Client: The target is the N-terminal phage integrase SAM-like domain-containing protein from Streptomyces, possibly one domain of the full sequence. The binder is a 91-residue minibinder.
Target sequence: MRAGVDDGTYVNPKAGAIRVSELVTLWLDGQTFDNRRTYQRHEQRIRLHVVPTPLGKMRVKDVSASALRDWLRGQRELLEDSTLRLVFNNLQSAFDLAVDDELIRKNPCHLRAV
Starting binder sequence: QFERQIDDIFDEIDNRPNASDAAFQRMINNFSGWLLMEIEDALEDFRREHGDSEAARREEERLRREGERYAREMRRRLEEKLEERRRRNAQ

Predicted complex (target, then binder):
Amino acid sequence: MRAGVDDGTYVNPKAGAIRVSELVTLWLDGQTFDNRRTYQRHEQRIRLHVVPTPLGKMRVKDVSASALRDWLRGQRELLEDSTLRLVFNNLQSAFDLAVDDELIRKNPCHLRAV
Amino acid sequence: QFERQIDDIFDEIDNRPNASDAAFQRMINNFSGWLLMEIEDALEDFRREHGDSEAARREEERLRREGERYAREMRRRLEEKLEERRRRNAQ
């Protein structure tokens, strides 16, 4: 008997509440980069500047324009503008994946006030 | 497992002279909160695998105490590193 086969009564606590940190990690694992150094740089920036932040802890469906603005404001104090733009583009691509996977209807990174 | 992230934060504190100490304190606060959340997720996995017998509940509580002690020590190390930076910058 395999663990977790009991349908209807077993709920993976993460299945209905995917967090931004989990989404962006899934997105990263699916990307193809030109070389290992480029991958490692993207991975490090996500691990340091998205995953452990209040934004990273939010459920994907709960992310708002104000949450993204708060994240941008906080990270701008640590990151140069060009680097921050690259991390934001990664977030935007990760949220596009969430729309494609029907986890949310709209990508919050496309909101006008972001 | 988390040691790589701690090493990377040490490097950021040493190698970003233009970032404020307050920004690094927020980075430490965020990391600490995330680490505690990861510990709780691991404890949920333990409960799922081992059920809720009396022995399992005692072992879960022991693991919780160990995880929380670990998180406090990691926070202490990071804050000491930031305090070293503050002293250097005050001169």
How does this design sit?

Consultant: In the predicted complex, two binder helices and the loop between them hold the target. On helix 1, Arg4 pairs with target Glu43, Asp8 with target Arg47, and Glu12 lies against target Leu48. The loop and early helix 2 gather around target Leu78, where Ala23, Phe24 and Met27 sit, while Arg26 pairs with target Glu77. Further along, Trp34 covers target Val51 and Pro52. Structures and outcomes alike are computed: binding is judged from how good the modelled interfaces look, not from a laboratory measurement.

Client: Take this as the reference. The first change is Gly33 to Asp, on helix 2, where Gly33 only grazes target Lys57. What happens?

Consultant: The variant is a better predicted binder and becomes the reference. Asp33 still makes only light contact with Lys57, but it brings a negative charge near a positive one, which probably helps.

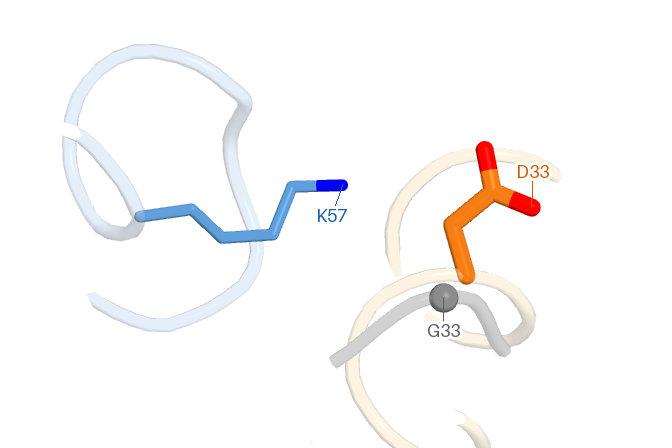
Gly33 to Asp beside target Lys57, with the old side chain in gray, the new one in orange and the target in blue. Here and below, any dashes link polar atoms that lie close in one sampled model; the description keeps to bonds found in a majority of the models.

Client: Next, two helix 2 changes together: Ala23 to Arg and Phe31 to Val. Ala23 rests against target Glu77 and Leu78; Phe31 lightly meets target Pro52.

Consultant: This pair is predicted to weaken binding severely, so the reference stays. The model no longer places the binder reliably, so new contacts can't be read. A long, charged Arg in place of a small Ala beside Leu78 is a plausible problem, but the Phe31 change may contribute.

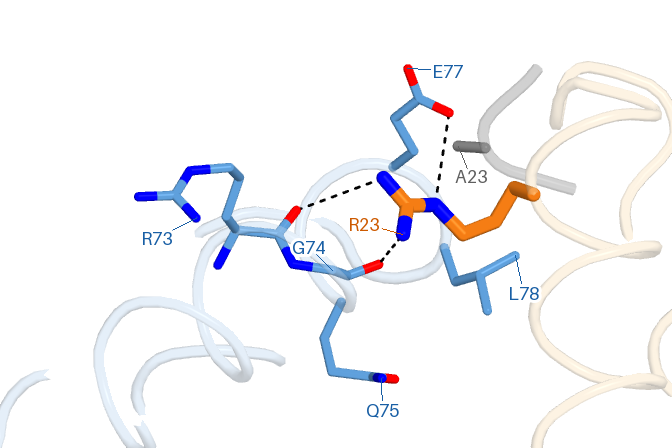
Ala23 to Arg, with target residues Arg73, Gly74, Gln75, Glu77 and Leu78.

Client: On helix 1, Gln5 to Ile. Gln5 lies against target Arg47.

Consultant: The variant outperforms the reference in silico and replaces it. Ile5 keeps the Arg47 contact. Elsewhere, Phe31 now settles on Pro52 and Trp34 hydrogen-bonds to the backbone of target Val51, while Asp8 loses its hydrogen bond to target Gln44. Nonpolar Ile may simply pack better here than polar Gln.

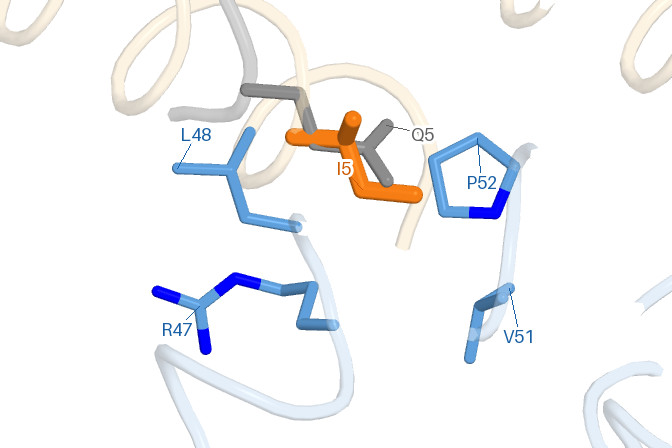
Gln5 to Ile, with target residues Arg47, Leu48, Val51 and Pro52.

Client: Two more on helix 2: Met27 to Asn, and Glu49 to Leu. Met27 covers target Leu48 and Leu78; Glu49 has no steady target contact.

Consultant: Together they make a much poorer predicted binder, and the reference is kept. The predicted placement is too uncertain to assign new contacts. Asn is shorter than Met and may reach the two leucines less well, though the pair doesn't separate the two effects.

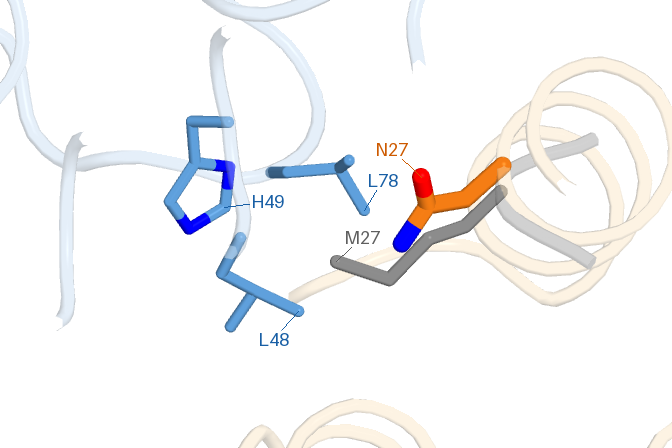
Met27 to Asn, with target residues Leu48, His49 and Leu78.

Client: Back to position 33: Asp33 to Gln. Asp33 lightly touches target Lys57.

Consultant: Binding is predicted to weaken, and Asp33 stays. Gln33 has no steady target contact, and two neighbors let go: Phe31 from Pro52 and Met37 from target Arg19. Gln lacks the negative charge that Asp offers Lys57, a likely reason.

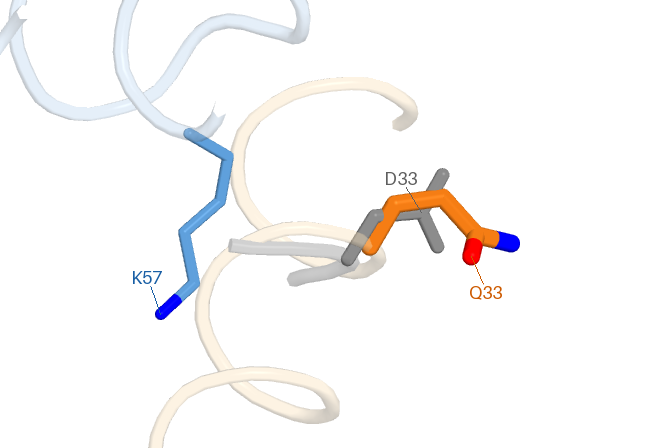
Asp33 to Gln beside target Lys57.

Client: Position 23 again, now alone: Ala23 to Glu. Ala23 sits against target Glu77 and Leu78.

Consultant: The variant underperforms the reference by a wide margin in silico and is dropped. Its position on the target becomes unreliable. As with Arg, a larger, charged side chain replaces a small nonpolar one beside Leu78, and the spot probably tolerates that poorly.

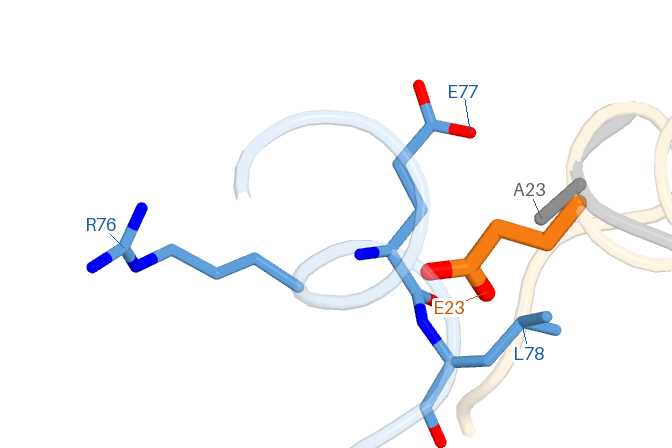
Ala23 to Glu, laid onto the earlier design's pose, with target residues Arg76, Glu77 and Leu78.

Client: One change on each helix: Glu12 to Lys, and Asp33 to Tyr. Glu12 lies on target Leu48; Asp33 grazes target Lys57.

Consultant: The double variant is a far poorer predicted binder, so neither change is carried forward. No dependable placement emerges. Tyr33, like Gln33, gives up the negative charge near Lys57, which may matter, but the share due to Lys12 is unknown.

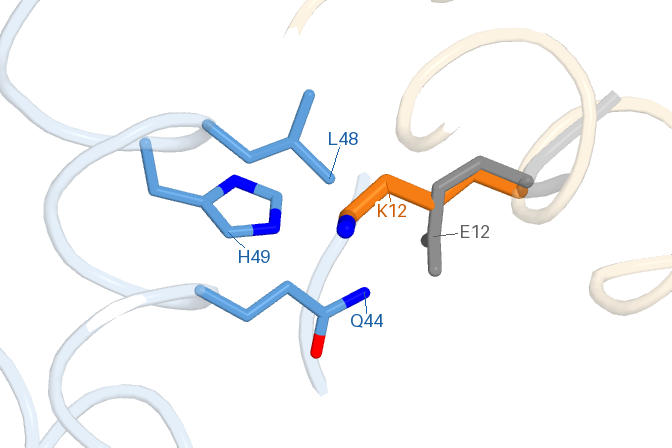
Glu12 to Lys, laid onto the earlier design's pose, with target residues Gln44, Leu48 and His49.

Client: Phe24 to Glu, on helix 2. Phe24 packs against target Leu78.

Consultant: This change is predicted to weaken binding drastically; Phe24 remains. The model loses confidence in how the two proteins meet. Glu swaps a nonpolar ring for a charge facing nonpolar Leu78, a likely mismatch.

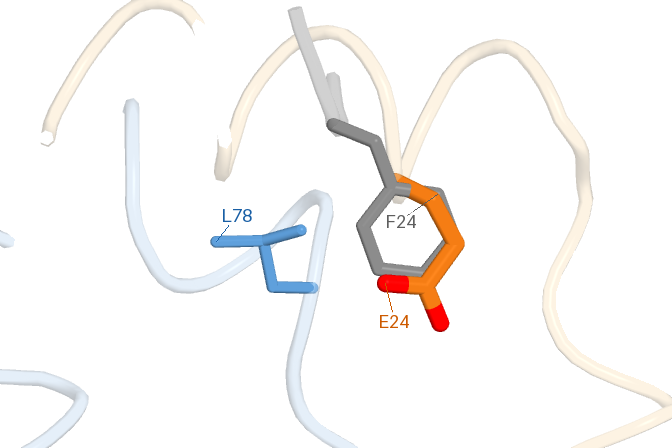
Phe24 to Glu beside target Leu78.

Client: The same position with another aromatic: Phe24 to Trp?

Consultant: It is a poorer predicted binder, though not as badly off as the Glu variant, and the reference holds. Trp24 still packs against Leu78, Glu12 gains a hydrogen bond to target His49, and Ala19 moves onto Leu78. These contacts don't explain the loss; Trp's extra bulk is only a possibility.

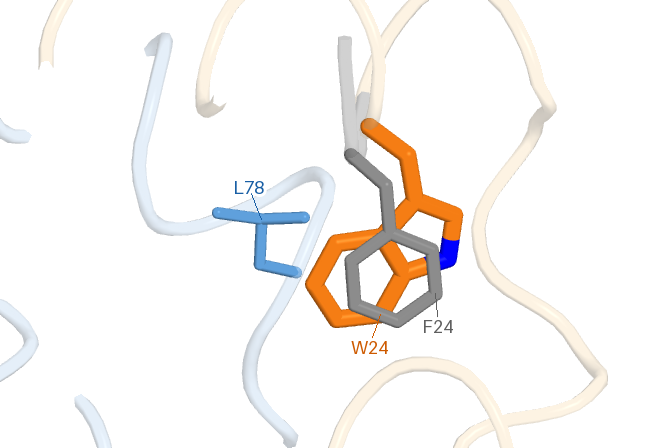
Phe24 to Trp beside target Leu78.

Client: Two on helix 2: Met27 to Gln and Glu38 to Lys. Met27 covers target Leu48 and Leu78; Glu38 lightly meets target Ser21.

Consultant: The pair is predicted to strengthen binding greatly, and both changes join the reference. Gln27 keeps Leu78 but leaves Leu48, and Lys38 has no steady target contact. Since contacts are lost rather than gained, they don't account for the improvement, nor can it be assigned to either change.

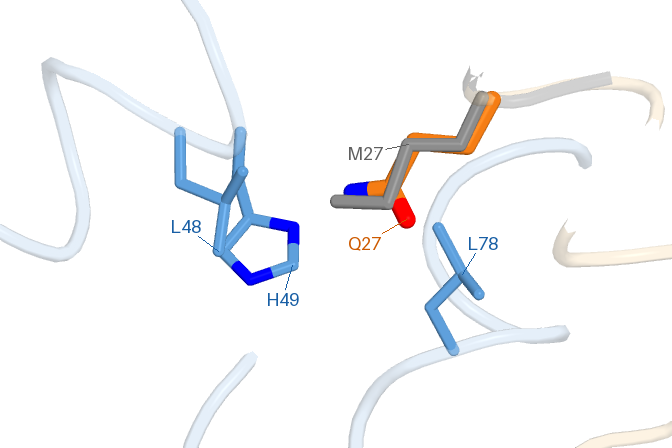
Met27 to Gln, with target residues Leu48, His49 and Leu78.

Client: Now Phe31 to Leu with Glu49 to Tyr, both on helix 2. Phe31 packs against target Pro52; Glu49 has no steady target contact.

Consultant: This variant underperforms in silico, and the reference is unchanged. Leu31 stays on Pro52 and Tyr49 finds no steady partner, but Ile5 loses Pro52 and Trp34 loses target Lys57. Losing the aromatic ring at 31 may loosen the packing, though Tyr49 can't be ruled out.

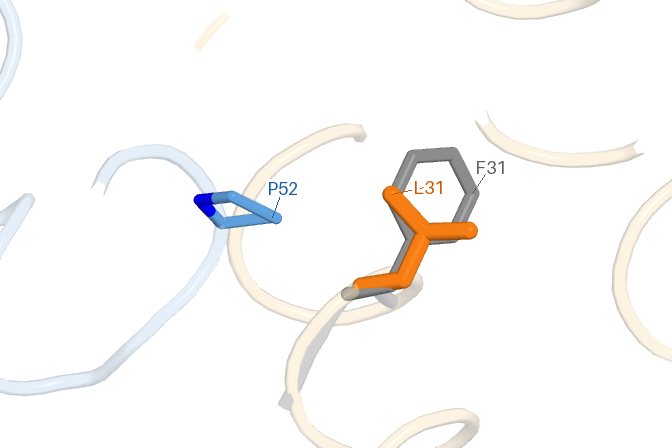
Phe31 to Leu beside target Pro52.

Client: Arg26 to His and Arg48 to Gln, again on helix 2. Arg26 forms a salt bridge with target Glu77; Arg48 has no steady contact in the reference.

Consultant: Binding is predicted to weaken, and both arginines stay. His26 merely brushes Glu77, and Gln48 touches nothing steadily. The lost salt bridge is the likelier cause, but the changes aren't tested apart.

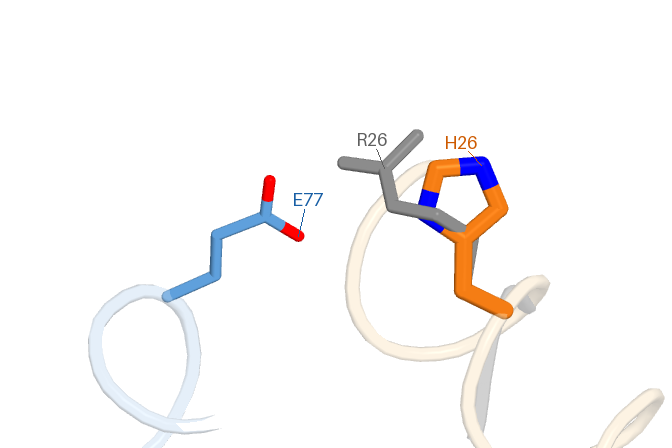
Arg26 to His beside target Glu77.

Client: Asn30 to Gln and Asp41 to Gln, also on helix 2. Asn30 sits on target Pro54; Asp41 forms a salt bridge with target Arg19.

Consultant: Together they give a much poorer predicted binder, and the reference stands. Gln30 keeps Pro54, but Gln41 has no steady contact. Phe31 also leaves Pro52, and Met37 leaves Arg19. Uncharged Gln can't replace Asp's salt bridge, which probably hurts, although Gln30 may add to the damage.

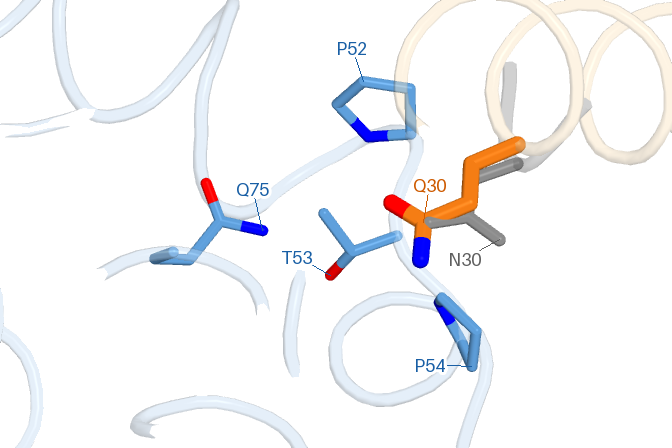
Asn30 to Gln, with target residues Pro52, Thr53, Pro54 and Gln75.

Client: On helix 1, Arg4 to Trp. Arg4 pairs with target Glu43 and also lies against target Arg47, despite the like charge.

Consultant: The variant is a far poorer predicted binder, so Arg4 stays. Trp4 still covers Arg47, and Glu12 gains a hydrogen bond to His49, but the Glu43 salt bridge is gone and Ile5 leaves Pro52. Trp has no charge to offer Glu43, the likely cost.

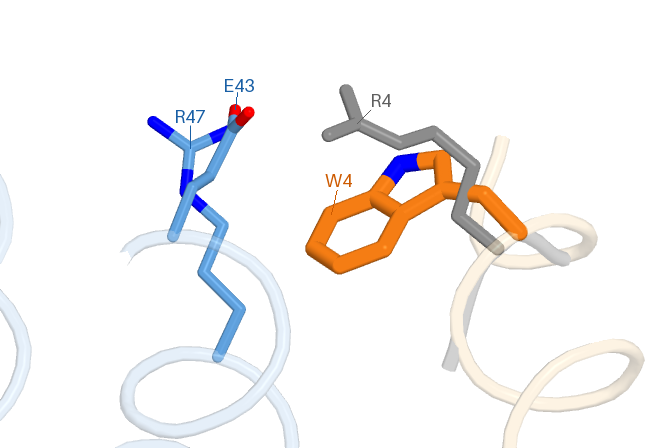
Arg4 to Trp, with target residues Glu43 and Arg47.

Client: In the loop, Asn18 to Thr. Asn18 has no steady target contact.

Consultant: Even so, the variant underperforms the reference in silico and is set aside. Thr18 touches nothing steadily either, yet the whole binder shifts: Ile5 and Phe31 leave Pro52, and Trp34 leaves Lys57. Why this substitution should move the binder isn't clear from the contacts.

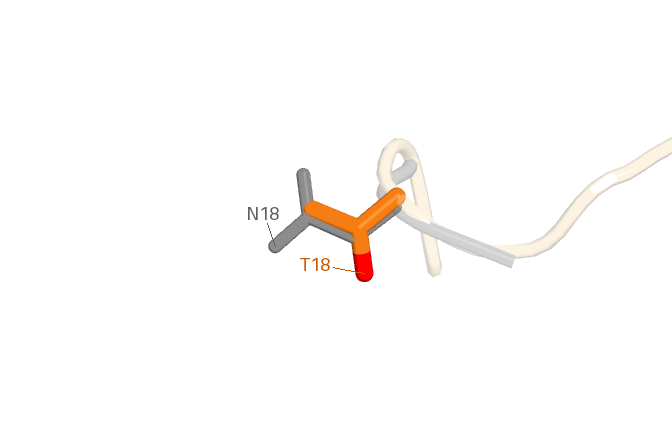
Asn18 to Thr, with the old binder laid onto the new pose and no target residue close enough to be drawn.

Client: A loop change with a helix 2 change: Ala19 to Val and Trp34 to Tyr. Ala19 just reaches target Glu77 and Leu78. Trp34 packs against target Val51, Pro52 and Lys57, and hydrogen-bonds to the backbone of Val51.

Consultant: The pair is a better predicted binder, and both changes enter the reference. Val19 now packs firmly against Leu78. Tyr34 keeps Val51 and Pro52 but gives up the hydrogen bond and Lys57. Val's larger nonpolar side chain may help at Leu78, but the gain belongs to the pair.

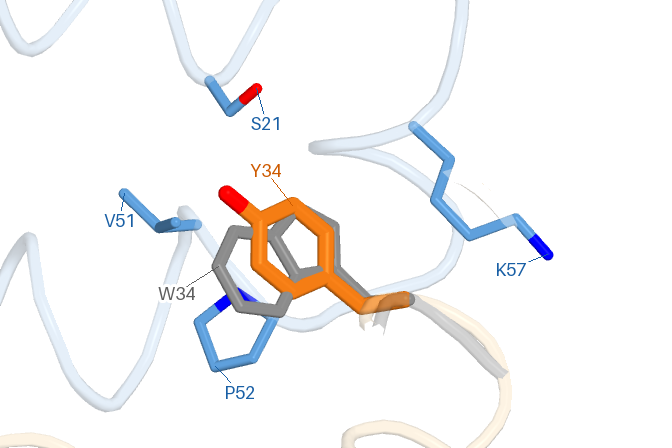
Trp34 to Tyr, with target residues Ser21, Val51, Pro52 and Lys57.

Client: And Tyr34 to His? Tyr34 packs against target Val51 and Pro52.

Consultant: Binding is predicted to weaken sharply, and Tyr34 stays. His34 holds the same two residues, but on helix 1 Ile5 loses Pro52, and Ile9 and Glu12 both lose Leu48. His is smaller and more polar than Tyr, so it may support this nonpolar patch less well.

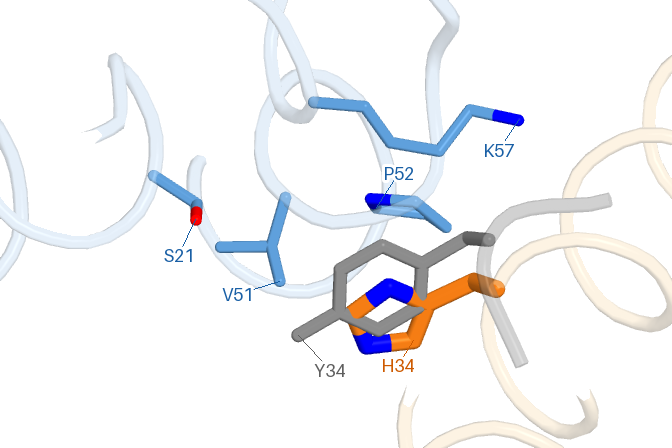
Tyr34 to His, with target residues Ser21, Val51, Pro52 and Lys57.

Client: Which design stands as the overall best?

Consultant: The reference carrying Ile5, Val19, Gln27, Asp33, Tyr34 and Lys38. It is a far better predicted binder than the starting design, with a confidently modelled interface.
Final binder sequence: QFERIIDDIFDEIDNRPNVSDAAFQRQINNFSDYLLMKIEDALEDFRREHGDSEAARREEERLRREGERYAREMRRRLEEKLEERRRRNAQ

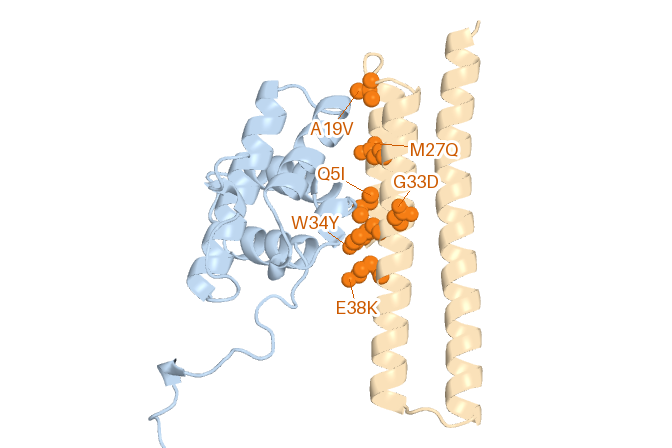
The whole final complex, target in pale blue and binder in pale orange, with the side chains that differ from the start as orange spheres.

Client: What does this target want from a binder?

Consultant: The predictions favor charge pairs around a nonpolar core. On helix 1, they favor a positive Arg4 for Glu43 and a nonpolar Ile5 by Arg47 and Pro52. Asp8, untested, pairs with Arg47.

Around Leu78, position 23 favors small Ala; Glu fails there alone, and Arg fails in a pair. Position 24 favors Phe over Trp, and over Glu by far more. Val19 and Gln27 look favorable, but each arrives with a second change.

Along helix 2, Asp33 suits the surroundings of Lys57 better than Gly or Gln. Position 34 favors an aromatic that packs on Val51 and Pro52, with Tyr well ahead of His. Keeping Phe31 on Pro52, Arg26 for Glu77 and Asp41 for Arg19 also looks wise, though those positions are tested only in pairs.

What to avoid, then, is charge facing Leu78, bulk at position 23 and the loss of a salt bridge. Asn18 is also best left alone, for reasons the contacts don't reveal. Whether any of these designs truly binds remains unknown.